A nanobody against a cyanobacterial Tox-PL-2 domain-containing protein

A surface built largely from loops poses a mixed chemical problem: apolar side chains lie among polar main-chain groups, and a binder that covers one tends to strip water from the other. The site considered here is such a surface, on a Tox-PL-2 domain-containing protein from Cyanobacteriota.

Target sequence, possibly one domain of the protein: MTNEGEKISAIQIQQIQAIAKQYDIGTCSQCAAAIKSYLKSQNIQGRHIRVETFSPYGLQGIIYDDGTNQQIATNGFHEGIAINIGVEKVFDNIYNQGKPIDQWFQDLVVIPGNQLNLINKEQF

Starting nanobody (VHH), 116 residues: EVQLVESGGGLVQPGRSLTLSCAASGFTFEGNALGWYRQAPGKQRELVAAIPRTLTVYADSVKGRFTISRDNAKNSIYLQMNSLRPEDTALYYCAANGLYNRGSYWGQGTQVTVSS

A model of the two together, with the target as the first chain:
């Protein structure tokens, strides 16, 4: 049985990374669901997180990731799984190796005039 | 204090060109998402063009006619408007997001009127 992130094994981390590698841009929700399902099967706690962008002016659900210099969403949202492994890191279809949550959020860029909101969909 | 100041608006004939400028003070454009909006009388404000980072985005109604650009050394962005039409008549606003997309800053606008 695994405890919280400080005690998650290297093999379990490798499995999360292998799962995330299977998912391309546009499939962030499927990636998050797959990682979450694995973590639940291992009795490892985490958070299913989502960022959303809203424009009252109609056009742009674009989310750009400055860390990889690419557009990662056009439909107004992105999702990942946060796990505490010393520091809280997010695993998603972009950062298969995990990224510290503060840096993960800070590197997301939206259309000016839009907001970017971080949502906890589920703590498990 | 953050200020965004638009300039370059005016009265022009259809088919002509105009360049809008937006200069910032109190904050640096480099690394920030920047864009142009417009609002015609009685209509909702709409996005015209944006540079979230390096990608450029345009409203369908202006694609091929308008070009947004950024000059970080001058802390400015520009909107080159070619082949202007009467329906481009609007108050044009510069916009920028605060750090980490927290809050938005808007200029006061510069009027563009396309009429014979």
């Amino acid at each position: 049985m695994t405890n919280e992130g400080e005690k998650i094994s290297a093999i379990q981390i490798q499995q999360i990374q292998a799962i995330a590698k299977q998912y391309d841009i546009g499939t962030c929700s499927q990636c998050a669901a797959a990682i979450k399902s694995y973590l639940k099967s291992q009795n490892i706690q985490g958070r299913h997180i989502r960022v959303e962008t809203f424009s009252p002016y109609g056009l742009q659900g674009i989310i750009y990731d400055d860390g990889t210099n690419q557009q990662i969403a056009t439909n107004g949202f992105h999702e990942g799984i946060a796990i505490n492994i010393g520091v809280e890191k997010v695993f998603d279809n972009i950062y298969n190796q995990g990224k510290p949550i503060d840096q993960w959020f800070q590197d997301l860029v939206v259309i000016p005039g839009n907001q970017l909101n971080l949502i906890n969909k589920e703590q498990f | 204090e953050v200020q965004l100041v638009e300039s370059g608006g005016g009265l022009v004939q259809p088919g002509r060109s105009l360049t809008l400028s937006c200069a910032a003070s109190g904050f640096t454009f480099e690394g920030n998402a920047l864009g142009w909006y417009r609002q015609a009388p009685g209509k909702q404000r709409e996005l015209v063009a944006a540079i979230p980072r390096t990608l450029t985005v345009y409203a369908d109604s202006v694609k091929g006619r308008f070009t947004i650009s950024r000059d970080n050394a001058k802390n400015s962005i520009y909107l080159q408007m070619n082949s202007l039409r009467p329906e481009d008549t609007a108050l044009y606003y510069c916009a920028a997001n605060g750090l980490y997309n927290r809050g938005s800053y808007w200029g006061q606008g510069t009027q563009v009127t396309v009429s014979s």

Residues are numbered sequentially along each chain, without an antibody numbering scheme. All structures are models, and every gain, loss or preservation of binding is computed, not measured.

The site comprises a target loop running from Leu108 to Asn114 and a neighbouring patch that includes Tyr57, Leu59, Ile62, Tyr64 and Asp66. The nanobody meets it with framework residues as well as its three complementarity-determining regions (CDRs). Each trial makes one replacement in the working design, the best sequence up to that point.

Trial 1. Changing asparagine 101 to glycine in CDR3 makes computed binding go down. Asn101 hydrogen bonds to the main chain of target Leu108 and Val110 and rests against Val110 and Leu116, whereas glycine holds no lasting contact. Binder Tyr37 also loses its packing against target Pro112. The amide probably helps by supplying partners for exposed peptide groups, and Asn101 stays.

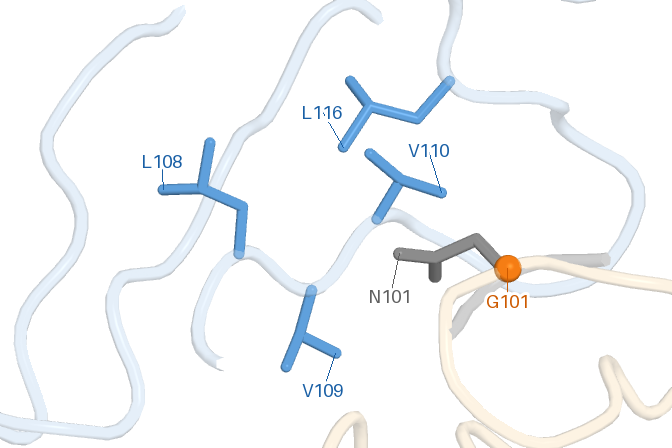
Asparagine 101 to glycine, with the old side chain in gray, the new residue in orange, and target Leu108, Val109, Val110 and Leu116 in blue. These views use one predicted model apiece and draw its polar contacts as dashes; the discussion ignores those that don't recur across predictions.

Trial 2. The replacement of arginine 53 to serine in CDR2 leaves computed binding about the same. Arg53 lies against target Tyr64 and Asp66 and forms a salt bridge with the latter. Serine keeps the Tyr64 contact and hydrogen bonds to Asp66, while binder Ser104 gains contact with target Gly113. The salt bridge thus seems to offer little net advantage over a small neutral donor. The working design is unchanged.

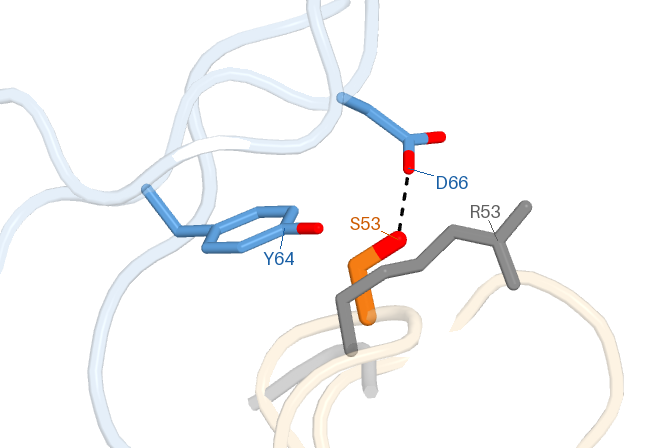
Arginine 53 to serine, beside target Tyr64 and Asp66.

Trial 3. With leucine 34 to phenylalanine in CDR1, the modelled interface is neither better nor worse. Both side chains only graze target Pro112, so the ring adds no real packing. Binder Asn97 loses its hydrogen bond to the backbone of target Ile111 at no evident cost. Leu34 is retained.

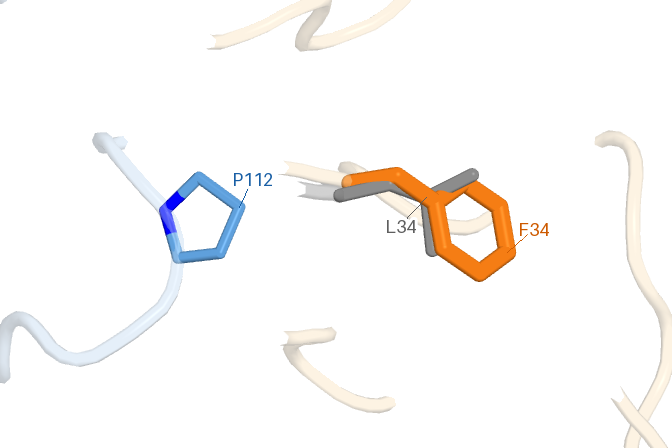
Leucine 34 to phenylalanine, near target Pro112.

Trial 4. Taking asparagine 97 to phenylalanine in CDR3 sends computed binding sharply down. Asn97 sits against target Pro112 and hydrogen bonds to the main chain of Ile111, Gly113 and Asn114. The variant cannot be placed reliably on the target, so its contacts are unknown. A bulky ring with no polar group plausibly suits this run of peptide groups poorly, and it is rejected.

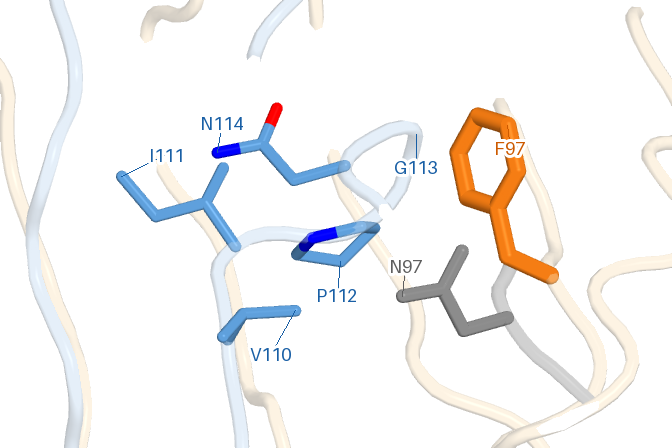
Asparagine 97 to phenylalanine, with target Val110 through Asn114.

Trial 5. Computed binding holds roughly steady on changing proline 52 to glycine in CDR2. Proline only brushes target Val109, Val110 and Ile111, and glycine makes no persistent contact, so there is apparently little to lose. Elsewhere, binder Tyr100 gains a hydrogen bond to target Gln106, while binder Tyr37 and Arg53 stop packing against target Tyr57 and Tyr64, respectively. The replacement is not carried forward.

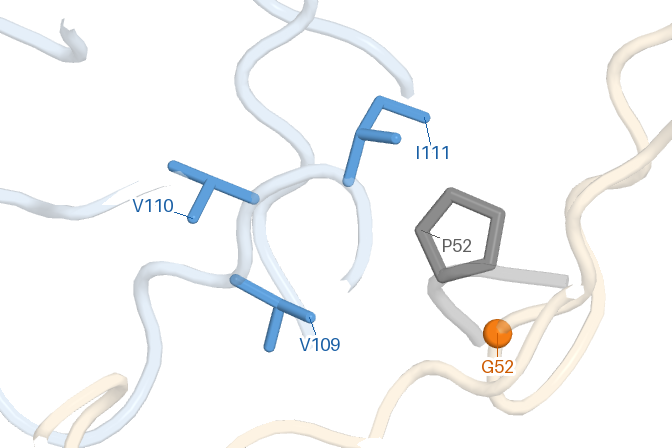
Proline 52 to glycine, with target Val109, Val110 and Ile111.

Trial 6. After the replacement of asparagine 97 to tyrosine, the nanobody is predicted to bind more weakly. The ring lies against target Val109, Val110 and Pro112, but the main-chain hydrogen bonds of Asn97 disappear. Binder Ala95 and Asn101 pick up contacts with target Pro112 and Phe105, while CDR2 loses packing against target Asp66 and Ile62 and a hydrogen bond to Tyr64. The added apolar contact seems not to repay these losses, and Asn97 remains.

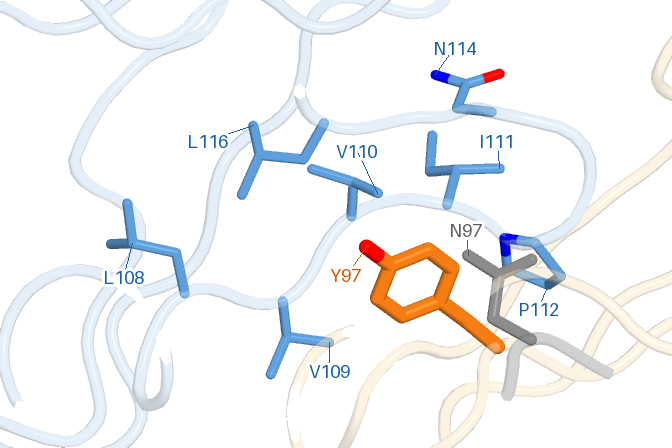
Asparagine 97 to tyrosine, with target Leu108 through Pro112, Asn114 and Leu116.

Trial 7. On changing alanine 33 to tryptophan in CDR1, the modelled interface deteriorates severely. Alanine touches only target Pro112, whereas the indole also reaches Ile62, Val109 and Ile111. However, binder Arg53 loses its packing against target Tyr64 and Asp66, and binder Val57 loses target Ile62. The large ring probably crowds CDR2 out of position, so the working design keeps Ala33.

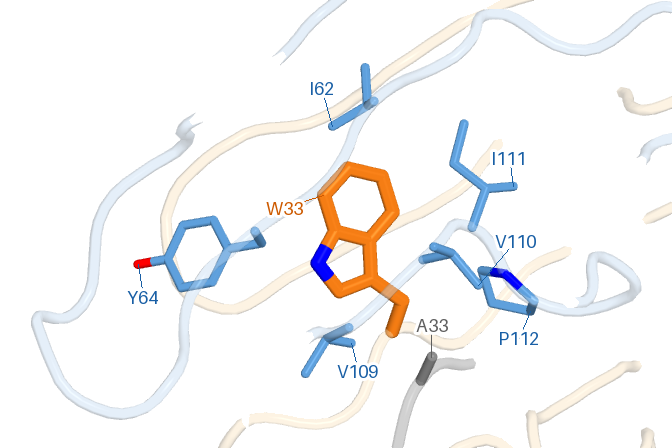
Alanine 33 to tryptophan, with target Ile62, Tyr64 and Val109 through Pro112.

Trial 8. Changing alanine 33 to isoleucine brings computed binding down. Isoleucine keeps the contact with target Pro112 and adds Val109, with no loss elsewhere, so the contacts alone do not explain the result. Taken with the tryptophan trial, it suggests a space that accepts a methyl group more comfortably than a larger side chain. Alanine stays.

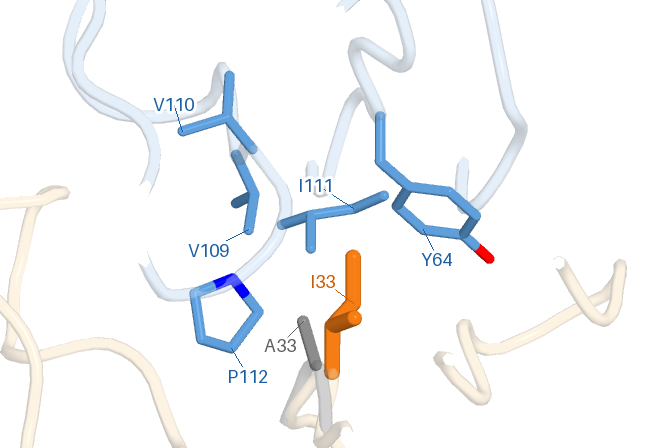
Alanine 33 to isoleucine, with the old binder laid onto the new pose beside target Tyr64 and Val109 through Pro112.

Trial 9. With arginine 53 to glycine, computed binding goes up. The salt bridge and packing of Arg53 vanish, and glycine merely skims target Tyr64, Asp66 and Val109, so no new contact accounts for the gain. Since serine made no difference here, the benefit may come from glycine's backbone freedom or from having no side chain to accommodate. Gly53 enters the working design.

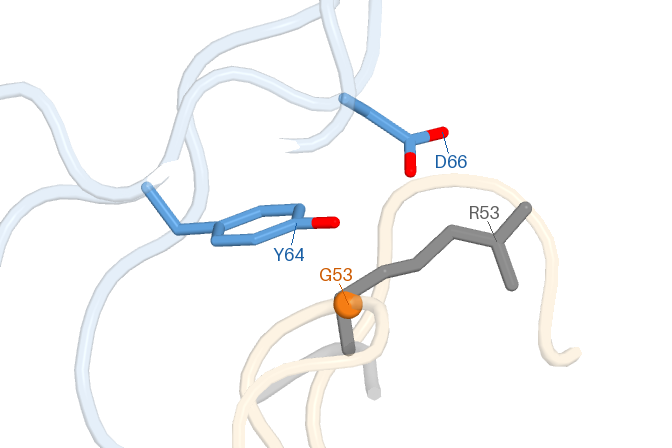
Arginine 53 to glycine, beside target Tyr64 and Asp66.

Trial 10. The replacement of leucine 34 to arginine has no appreciable effect on predicted binding. Like leucine and phenylalanine, arginine makes only glancing contact with target Pro112. Tolerance of such different chemistry suggests that this side chain takes little part in the interface. The working design keeps Leu34.

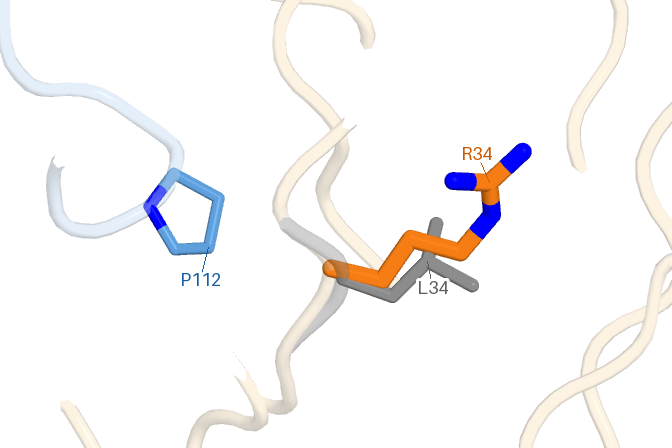
Leucine 34 to arginine, near target Pro112.

Trial 11. Taking asparagine 97 to threonine causes the modelled interface to deteriorate. Threonine is polar but shorter and branched, and it only grazes target Val110, Ile111 and Pro112, without the main-chain hydrogen bonds of asparagine. Binder Ala50 loses its packing against target Pro112, and binder Pro52 loses the contact it now has with target Ile111. The hydrogen bond from binder Asn101 to target Val110 also goes, suggesting a wider loosening around the loop. Asn97 is kept.

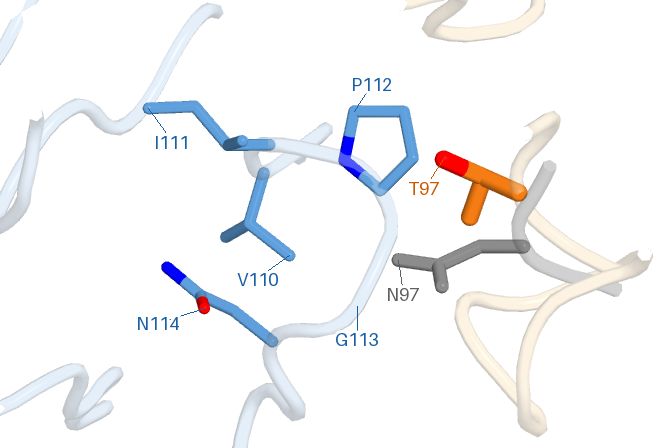
Asparagine 97 to threonine, with target Val110 through Asn114.

Trial 12. On changing glycine 53 to phenylalanine, computed binding goes down steeply. Glycine hardly meets target Tyr64, Asp66 and Val109, whereas the ring settles against Tyr64, so the contacts offer no clear cause. One possibility is that a rigid apolar group is harder to fit beside the charged Asp66 than flexible arginine, small serine or glycine. Gly53 remains.

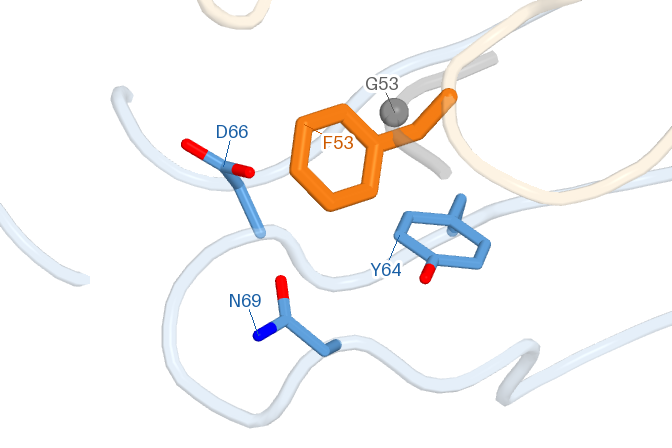
Glycine 53 to phenylalanine, beside target Tyr64, Asp66 and Asn69.

Trial 13. After the replacement of proline 52 to leucine, the nanobody is predicted to bind more tightly. Where proline rests only on target Ile111, leucine spans Tyr64, Val109, Val110 and Ile111. Its longer aliphatic side chain probably covers apolar surface between the target's strand and loop that proline and glycine leave largely unused. Leu52 joins Gly53 in the working design.

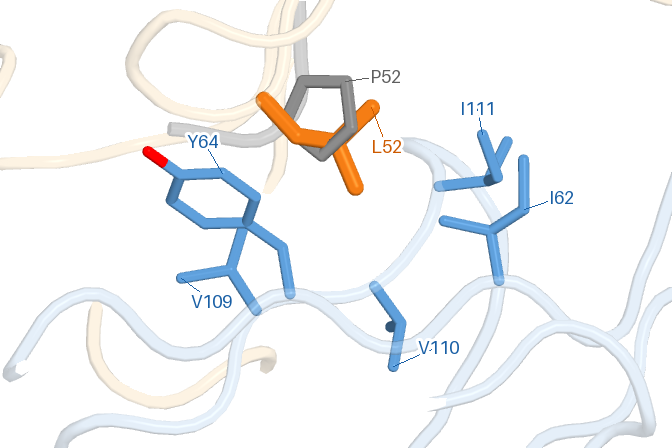
Proline 52 to leucine, with target Ile62, Tyr64, Val109, Val110 and Ile111.

Trial 14. Changing asparagine 97 to threonine, now with Leu52 present, leaves computed binding about level. Here Asn97 lies against target Pro112 and hydrogen bonds to the main chain of Gly113 and Asn114, while threonine only brushes Val110 through Gly113. Unlike in trial 11, no contacts are lost elsewhere, so Leu52 may steady the interface enough to make the amide less important. The working design keeps Asn97.

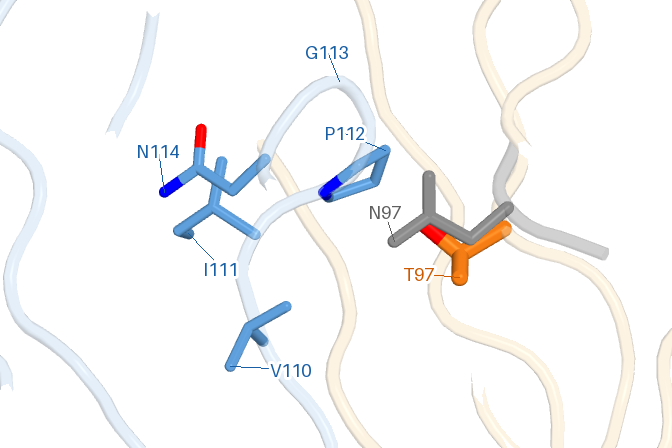
Asparagine 97 to threonine, beside target Val110, Ile111, Pro112, Gly113 and Asn114.

Trial 15. With glycine 35 to serine in CDR1, predicted binding is essentially unchanged. Glycine scarcely reaches target Pro112, whereas serine rests against it and hydrogen bonds to its backbone. Binder Ala50, Ala95 and Tyr100 also gain contacts with target Ile111, Pro112 and Phe105, respectively. These additions bring no evident benefit, perhaps because stripping water from the hydroxyl offsets them. Gly35 stays.

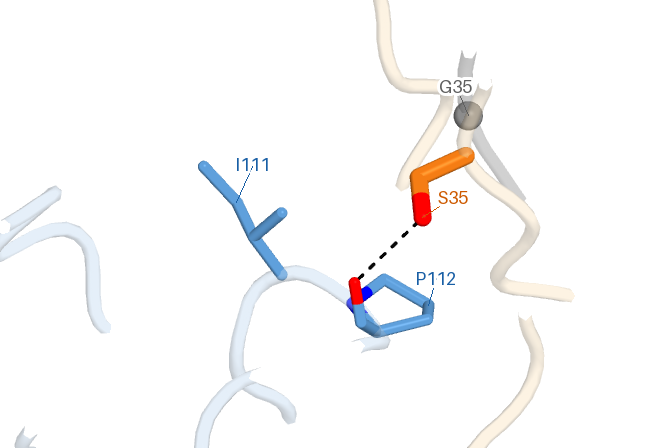
Glycine 35 to serine, near target Ile111 and Pro112.

Trial 16. Taking serine 104 to arginine in CDR3 moves computed binding neither clearly up nor down. Serine only skims target Gly113, while arginine lies along Gly113 and Asn114 and hydrogen bonds to the main chain of the latter. The cost of ordering a long, flexible side chain may cancel what these contacts offer. Ser104 is retained.

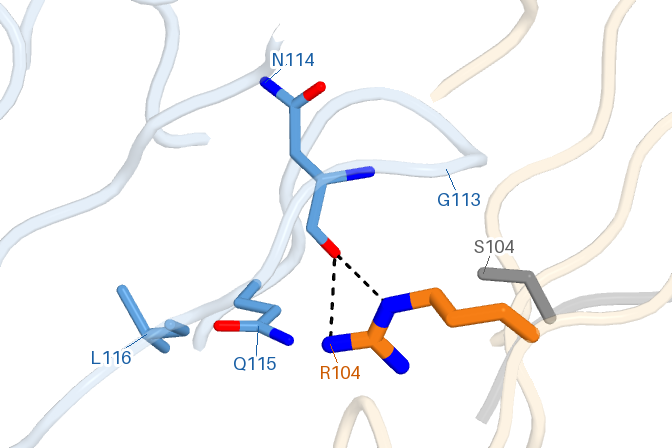
Serine 104 to arginine, with target Gly113, Asn114, Gln115 and Leu116.

The best design overall carries two replacements, proline 52 to leucine and arginine 53 to glycine. It is predicted to bind more tightly than the starting nanobody, although confidence in its modelled interface is only moderate.

Final sequence: EVQLVESGGGLVQPGRSLTLSCAASGFTFEGNALGWYRQAPGKQRELVAAILGTLTVYADSVKGRFTISRDNAKNSIYLQMNSLRPEDTALYYCAANGLYNRGSYWGQGTQVTVSS

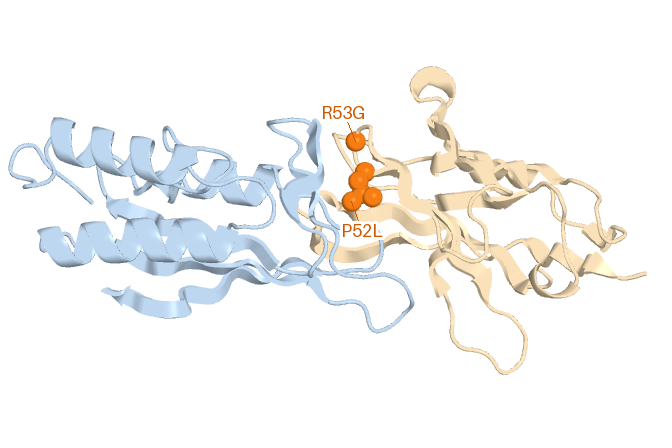
The whole final complex, with the target in pale blue, the binder in pale orange, and the side chains that differ from the start as orange spheres.

The predictions favor a binder that pairs well-fitted apolar packing with polar partners for the target loop's main chain. At binder position 52 they favor an aliphatic side chain such as leucine, long enough to bridge target Tyr64 and Val109 through Ile111, with glycine beside it at 53. Asparagines at binder positions 97 and 101 supply hydrogen bonds to the backbone of target Gly113 and Asn114, and of Leu108 and Val110, respectively. Binder Ala33, Tyr37 and Ala50 surround target Pro112, and position 33 appears best kept small. Binder Arg45, Leu47, Thr54, Leu55 and Val57 cover the neighbouring patch, but like Tyr37 and Ala50 their preferences are untested.

The predictions disfavor bulk at binder position 33, phenylalanine at 53, aromatic rings at 97 and removal of the side chain at 101. Threonine at 97 is tolerated only with Leu52 present. Position 34 accepts varied chemistry, and neither a salt bridge to target Asp66 nor extra hydrogen bonds from binder positions 35 and 104 bring a computed advantage, so added contacts alone are a poor guide at this site.